# Redesigning a nanobody against a DUF2185 protein

The target is a bacterial DUF2185 domain-containing protein.

Target sequence: MKFPFEDAPNMATITCCHVIDREKPILYVSHDADDGMWQFLCGEVHELEDGKIVSLYKIFDMDNTVGALYKMPCGYCAERAAVTEGWTIRKK

Starting nanobody, numbered sequentially: QLQLVESGGGLVQAGGSMRLSCAASGSSSNYIDGWHRQAPGKQRELVAAIIGSSTYYDDSVKGRFTISRDNTKNTVYLQMNSLKVEDTAVYYCARRIPFRDQRSYWGQGTQVTVSS

Folding the sequences together gives this model.
Amino acid sequence: MKFPFEDAPNMATITCCHVIDREKPILYVSHDADDGMWQFLCGEVHELEDGKIVSLYKIFDMDNTVGALYKMPCGYCAERAAVTEGWTIRKK
Amino acid sequence: QLQLVESGGGLVQAGGSMRLSCAASGSSSNYIDGWHRQAPGKQRELVAAIIGSSTYYDDSVKGRFTISRDNTKNTVYLQMNSLKVEDTAVYYCARRIPFRDQRSYWGQGTQVTVSS
Repeated sequence: MKFPFEDAPNMATITCCHVIDREKPILYVSHDADDGMWQFLCGEVHELEDGKIVSLYKIFDMDNTVGALYKMPCGYCAERAAVTEGWTIRKK
Repeated sequence: QLQLVESGGGLVQAGGSMRLSCAASGSSSNYIDGWHRQAPGKQRELVAAIIGSSTYYDDSVKGRFTISRDNTKNTVYLQMNSLKVEDTAVYYCARRIPFRDQRSYWGQGTQVTVSS
């Protein structure tokens, strides 16, 4: 899948160490209204120290299934139970 | 009510240095603190952030900029060294409640102008 986001590939995004270390999959995605940033998180409750900032391209390279959310507007989030399942999108 | 007040911007020659400050009001909780910048005609971009004990820097500023926090003053700093004309922008400090309960708070912005 080619990079589908309108945002720049080098745009900073928020993720967690569990995703970056490939310990857990991305199960929650948010496109935040307050600052326009994307978040890509596992399903765990996070402590502040779990947070990491990487490029949007890095996230897409690690898991291109997030690309299905490329049209998700600011103020929305998406969840899934597993990588193989579809996204449930809701307004935050 | 959380308020953020930036200071320290202005005019500086290329190769020079400048320090921005961002004073926060209110009691502290764990936040991601950061500096963003927006140059004319460009999207706002994250320049540097503090997440817990870790720091993040955009590749364009690594080795030249340093973010730091003074918890006794509830103040976040951006030390900018070896400034380039392309660093010219309005710089905004931001504080965000991370993760699912995300909320971001912004300062009013301070202009940094780097002349050649």

All structures and binding effects here are computed rather than measured.

## Phenylalanine 99 to leucine, glutamine 102 to asparagine

Problem: In the binder's CDR3 loop, Phe99 contacts target Leu41, His46, Leu48 and Gly51, while Gln102 meets target Asp32. Would these changes make a better binder?

Solution: No, a far worse one is predicted. Asn102 keeps its contact, but Leu99 loses target Leu41 and Leu48, suggesting an underfilled pocket.

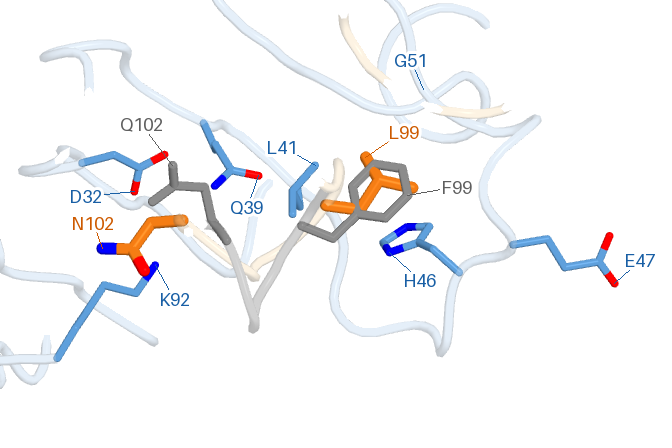
Phenylalanine 99 to leucine and glutamine 102 to asparagine (old gray, new orange), with target Asp32 and Leu41 (blue). Throughout, dashed lines are the polar contacts of just the one model drawn; the text goes by what most predictions agree on, which may be fewer bonds.

## Glutamine 102 to proline

Problem: Binder Gln102 rests against target Asp32. Does proline gain or lose affinity?

Solution: It gains predicted affinity and joins the working design. The contact persists, and binder Arg100 adds a backbone hydrogen bond to target Lys92. Proline's restricted backbone may steady the loop.

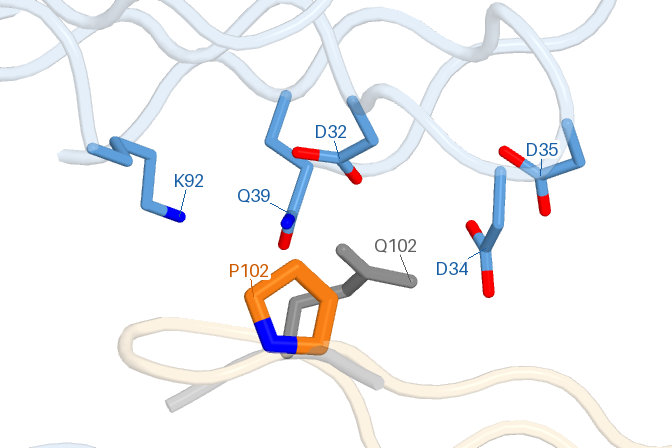
Glutamine 102 to proline, with target Asp32 and Lys92.

## Isoleucine 51 to leucine, serine 104 to valine

Problem: CDR2's Ile51 touches target Gly51, and CDR3's Ser104 hydrogen-bonds to target Asp34 and Asp35. Does this candidate bind more tightly?

Solution: No, less tightly, as modelled. Leu51 adds target Ile53, while Val104 trades the Asp35 hydrogen bond for packing. Either change could be responsible.

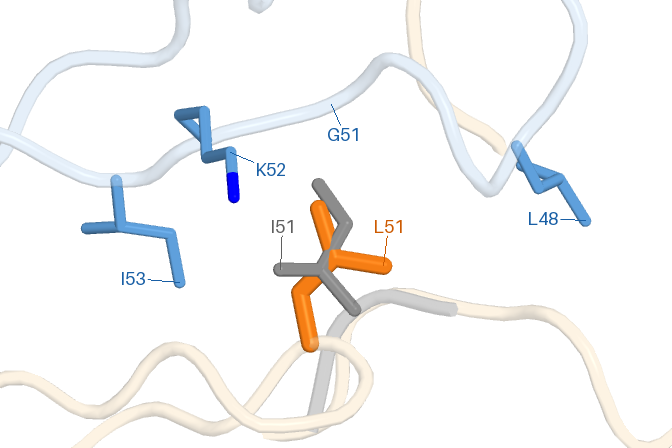
Isoleucine 51 to leucine, with target Gly51 and Ile53.

## Phenylalanine 99 to leucine

Problem: Binder Phe99 nestles among target Leu41, His46, Glu47, Leu48 and Gly51. Would leucine alone improve the binder?

Solution: No, the prediction is far worse. Of those partners, only His46 and Leu48 remain. Leucine is hydrophobic but probably cannot replace the broad ring.

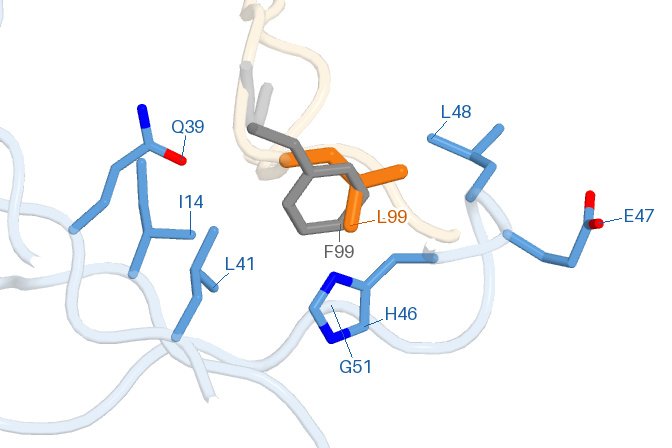
Phenylalanine 99 to leucine, with target Leu41, His46 and Leu48.

## Asparagine 30 to leucine

Problem: CDR1's Asn30 grazes target Leu48. Does leucine raise or lower affinity?

Solution: It lowers predicted affinity. Leu30 finds no stable contact, though losing so faint a touch hardly explains the result.

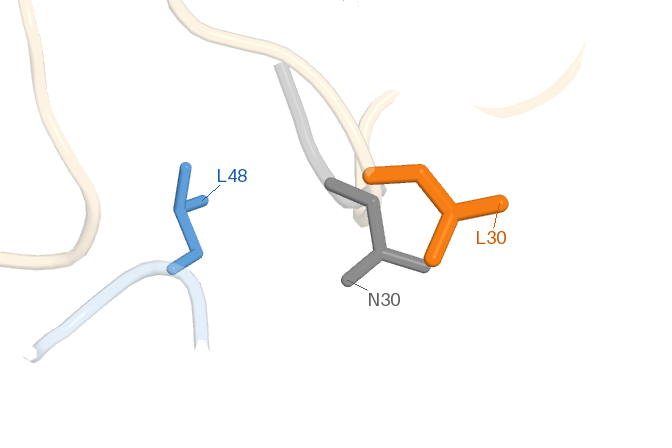
Asparagine 30 to leucine, with target Leu48.

## Isoleucine 51 to leucine

Problem: Binder Ile51 lies against target Gly51. Does leucine alone tighten binding?

Solution: No, computed binding is far weaker. Leu51 adds target Leu48 and Ile53, but binder Ser53 loses its hydrogen bonds to target Glu49. Leucine's different branching may shift CDR2 unfavorably.

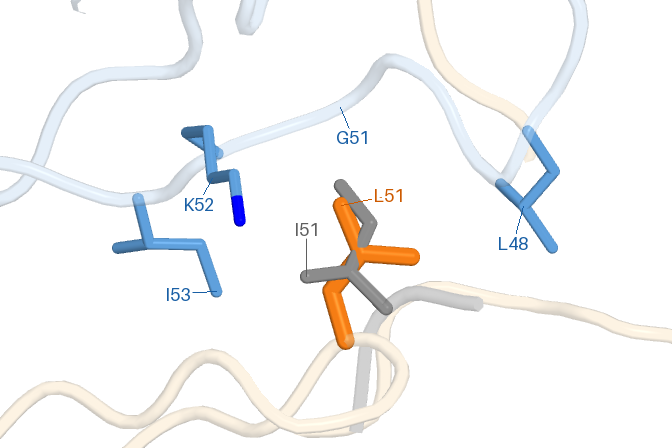
Isoleucine 51 to leucine, with target Leu48, Gly51 and Ile53.

## Isoleucine 51 to leucine, proline 98 to valine

Problem: Binder Ile51 meets target Gly51, and CDR3's Pro98 meets target Leu48. Would this pair give a better binder?

Solution: No, a worse one is predicted. Leu51 adds target Lys52 and Ile53, and Val98 switches to target Ile14. Leucine's earlier penalty could account for the decline.

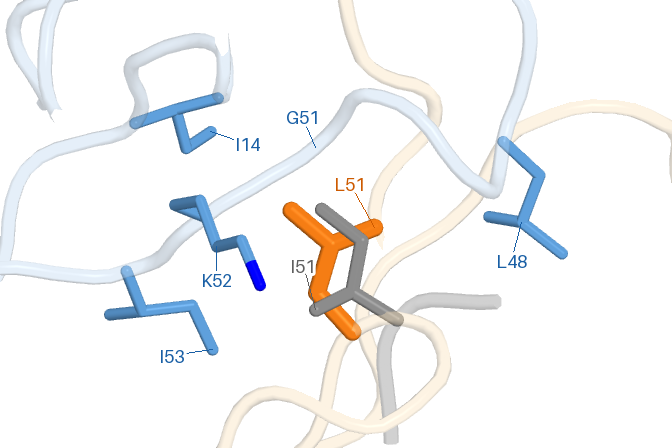
Isoleucine 51 to leucine, with target Gly51, Lys52 and Ile53.

## Isoleucine 32 to valine, proline 102 to valine

Problem: CDR1's Ile32 contacts target Ile14, and binder Pro102 contacts target Asp32. Is affinity gained or lost?

Solution: Predicted affinity is lost. Val32 only brushes target Ile14 and Ile53, while Val102 adds target Asp34. Thinner packing or a looser loop may be the cause.

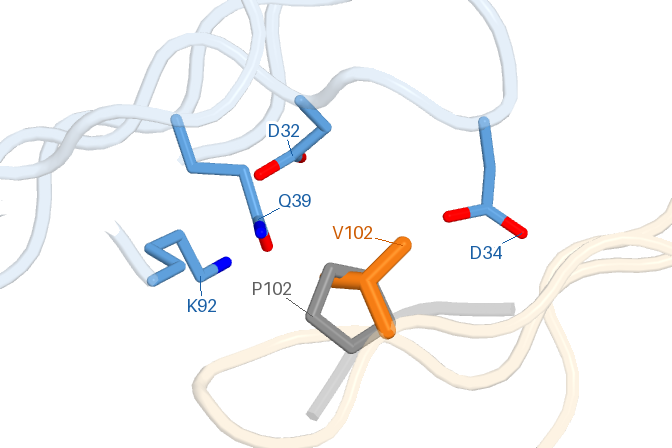
Proline 102 to valine, with target Asp32 and Asp34.

## Phenylalanine 99 to aspartate

Problem: Binder Phe99 fills the pocket around target Leu41 and His46. Does aspartate bind more tightly?

Solution: No, far less tightly in the model. Only the backbone hydrogen bond to target Gln39 survives. A short, charged side chain likely suits this partly hydrophobic pocket poorly.

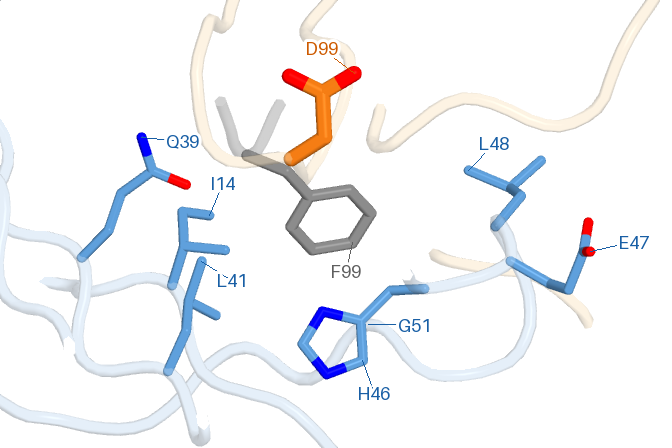
Phenylalanine 99 to aspartate, with target Gln39, Leu41 and His46.

## Arginine 96 to lysine, serine 104 to valine

Problem: CDR3's Arg96 forms salt bridges with target Asp32 and Asp35, and binder Ser104 hydrogen-bonds to target Asp34 and Asp35. Would this candidate be a better binder?

Solution: Yes, as predicted, and both changes enter the working design. Lys96 retains both bridges. Val104 keeps the backbone bond to target Asp34 and rests against it and Asp35. Added packing with preserved charge may help, but neither change is isolated.

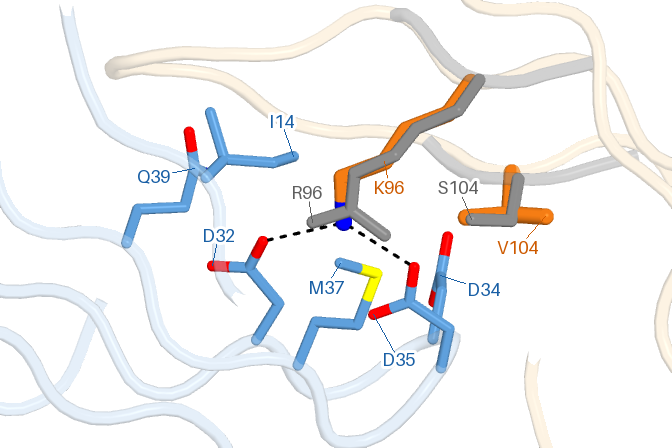
Arginine 96 to lysine and serine 104 to valine, with target Asp32, Asp34 and Asp35.

## Isoleucine 32 to methionine, isoleucine 51 to phenylalanine, tyrosine 56 to tryptophan

Problem: Binder Ile32 touches target Ile14. In CDR2, Ile51 meets target Gly51 and Ile53, and Tyr56 covers target Ala12 and Ile53. Does affinity rise or fall?

Solution: Computed affinity rises, and all three carry forward. On the target, Met32 adds Met37 and Ile53, Phe51 adds Leu48 and Lys52, and Trp56 adds Met11 and Asn10, hydrogen-bonding to the latter's backbone. Together, the larger side chains probably bury more hydrophobic surface.

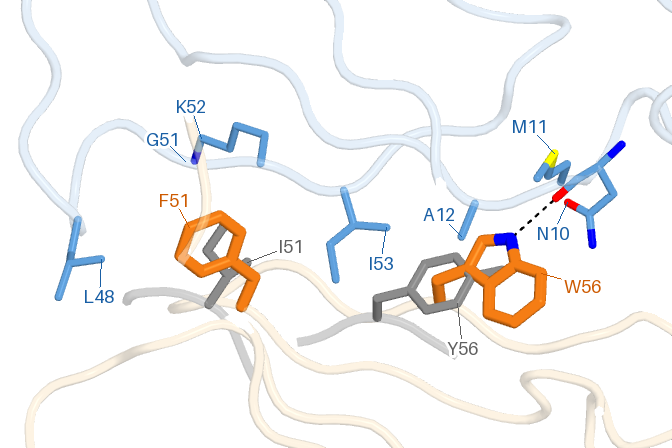
Isoleucine 51 to phenylalanine and tyrosine 56 to tryptophan, with target Asn10, Leu48 and Ile53.

## Tryptophan 56 to aspartate, proline 98 to leucine

Problem: Binder Trp56 spans target Asn10, Met11, Ala12 and Ile53, while Pro98 touches target Leu48. Does this pair tighten binding?

Solution: No, predicted binding weakens greatly. Asp56 retains only target Ile53, and Leu98 moves to target Ile14. Losing tryptophan's wide face plausibly contributes.

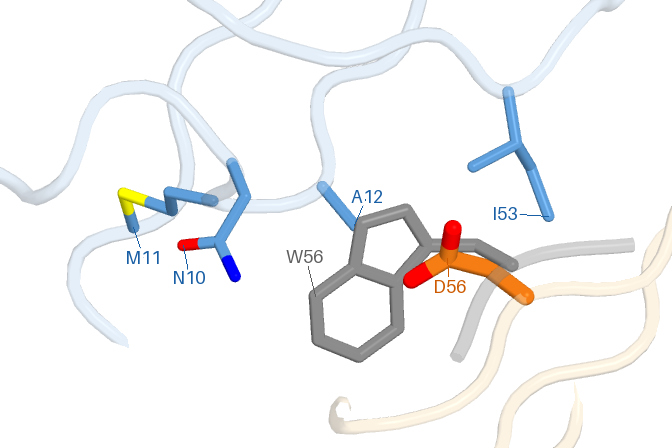
Tryptophan 56 to aspartate, with target Asn10, Met11, Ala12 and Ile53.

## Phenylalanine 99 to tryptophan

Problem: Binder Phe99 now contacts target Ile14, Leu41, His46, Leu48 and Gly51. Would tryptophan make a better binder?

Solution: No, an equivalent one is predicted, so Phe99 stays. Trp99 keeps all those partners except Leu48, suggesting the pocket accepts a larger aromatic ring.

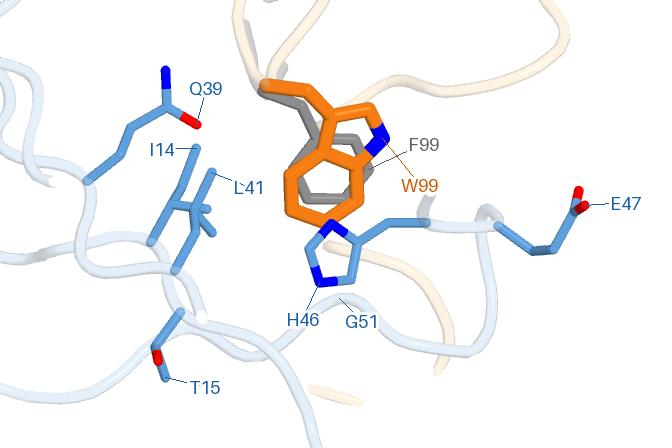
Phenylalanine 99 to tryptophan, with target Ile14, Leu41 and His46.

## Isoleucine 50 to tyrosine, proline 98 to isoleucine, phenylalanine 99 to tyrosine

Problem: CDR2's Ile50 skims target Ile53, Pro98 meets target Leu48, and Phe99 occupies its pocket. Does this candidate gain or lose affinity?

Solution: It loses modelled affinity. Tyr50 has no lasting contact, and Ile98 shifts to target Ile14. Tyr99 hydrogen-bonds to the target backbone at Glu47 and Gly51 but loses Ile14 and Leu48. The new bonds may not repay the disturbed packing.

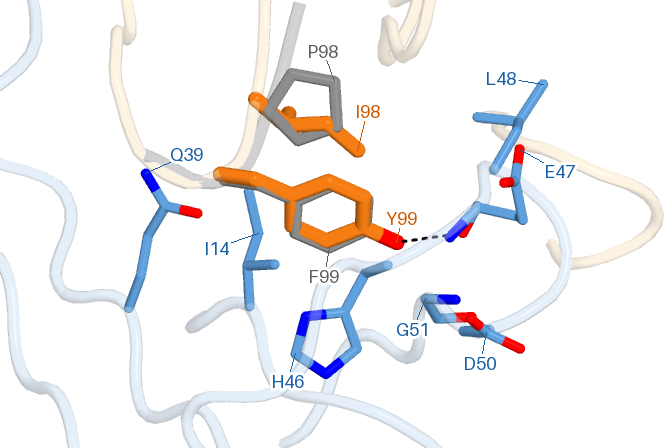
Phenylalanine 99 to tyrosine and proline 98 to isoleucine, with target Ile14, Glu47 and Gly51.

## Serine 29 to phenylalanine

Problem: CDR1's Ser29 scarcely reaches target Leu48. Does phenylalanine bind more tightly?

Solution: No, about as tightly in the model, so Ser29 stays. Phe29 settles against that leucine, perhaps too peripherally to matter.

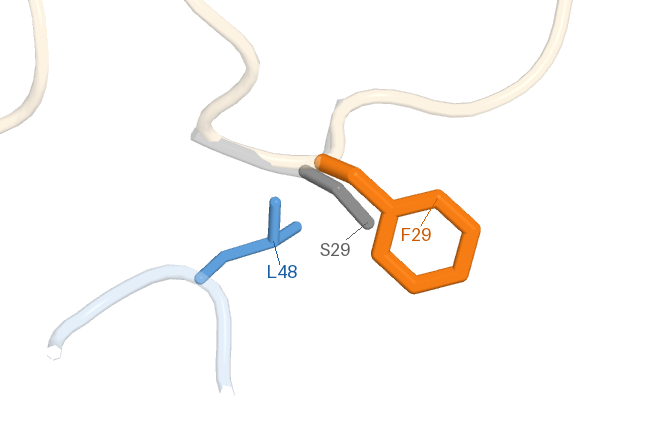
Serine 29 to phenylalanine, with target Leu48.

## Methionine 32 to glutamine

Problem: Binder Met32 touches target Ile14, Met37 and Ile53. Would glutamine improve the binder?

Solution: No, the prediction is about equal, and Met32 remains. Gln32 keeps both isoleucines, so its similar length may suffice.

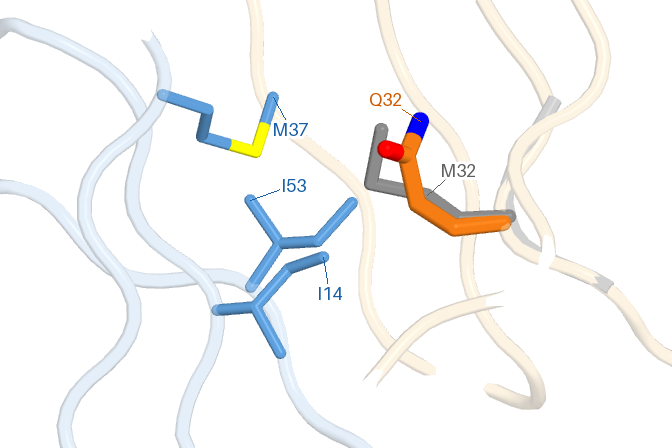
Methionine 32 to glutamine, with target Ile14, Met37 and Ile53.

## Arginine 103 to tyrosine

Problem: CDR3's Arg103 brushes target Asp34. Does tyrosine gain or lose affinity?

Solution: Neither; predicted affinity is essentially unchanged, and Arg103 stays. Tyr103 makes the same glancing contact, suggesting a minor role.

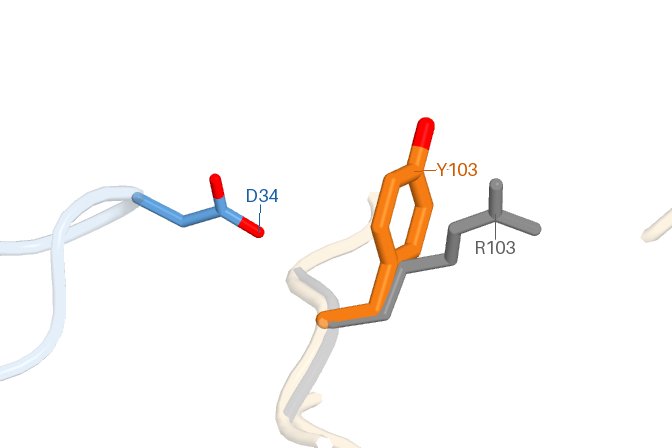
Arginine 103 to tyrosine, with target Asp34.

## Isoleucine 50 to methionine, aspartate 101 to leucine

Problem: Binder Ile50 and Asp101 lightly touch target Ile53 and Lys92, respectively. Does this candidate bind more tightly?

Solution: No, computed binding is similar, and neither change is kept. Met50 stays marginal and Leu101 loses contact, so little was probably at stake.

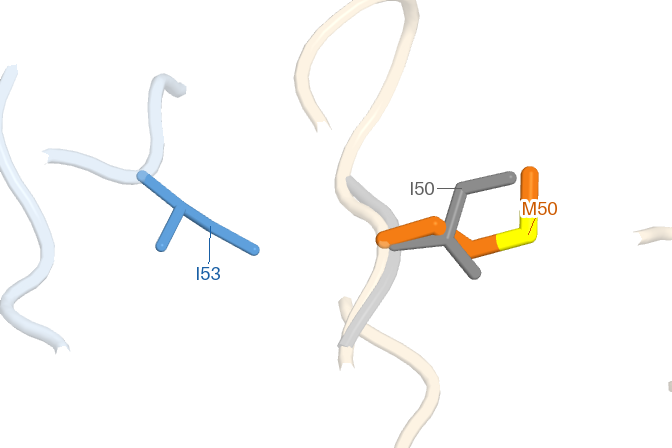
Isoleucine 50 to methionine, with target Ile53.

## Phenylalanine 51 to isoleucine, lysine 96 to histidine, proline 102 to aspartate

Problem: Binder Phe51 covers target Leu48 and Gly51 through Ile53. Lys96 bridges target Asp32 and Asp35, and Pro102 touches the former. Would these changes give a better binder?

Solution: No, a worse one is predicted. Ile51 loses target Leu48, and His96 replaces salt bridges with hydrogen bonds. Asp102 pairs with target Lys92 but sits beside negatively charged target Asp32. Lost packing and poorer charge matching may both contribute.

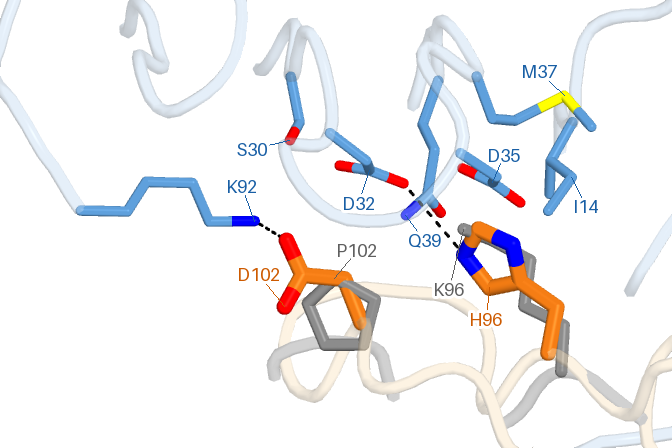
Lysine 96 to histidine and proline 102 to aspartate, with target Asp32, Asp35 and Lys92.

## The final design

The best design carries Met32, Phe51, Trp56, Lys96, Pro102 and Val104, and is predicted to bind far better than the start.

Final sequence: QLQLVESGGGLVQAGGSMRLSCAASGSSSNYMDGWHRQAPGKQRELVAAIFGSSTWYDDSVKGRFTISRDNTKNTVYLQMNSLKVEDTAVYYCARKIPFRDPRVYWGQGTQVTVSS

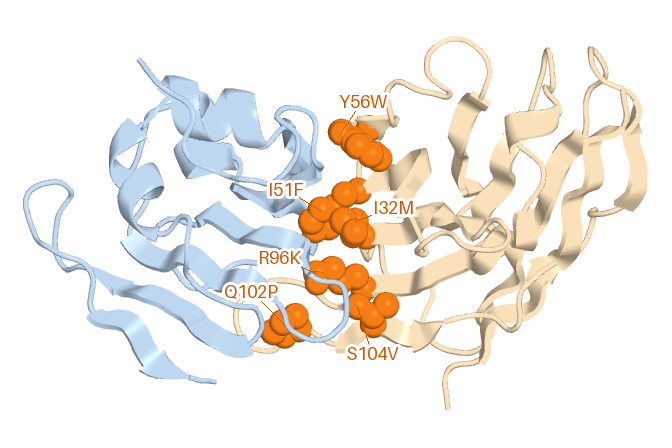
The final complex, with the target pale blue, the binder pale orange and changed side chains as orange spheres.

## What this target wants

The predictions favor broad hydrophobic packing. Binder position 99 prefers phenylalanine or tryptophan against target Leu41 and His46. Binder Phe51, Trp56 and a long side chain at 32, methionine or glutamine, work as a group around target Ile53.

At the target's acidic patch of Asp32, Asp34 and Asp35, the favored binder has proline at 102 and a positive charge at 96, with lysine there paired with valine at 104.

The predictions argue against leucine or aspartate at binder position 99 and leucine at 30 or 51. Aspartate at 56 or 102 and replacements for Pro98 also look unfavorable, though these appear only alongside other changes.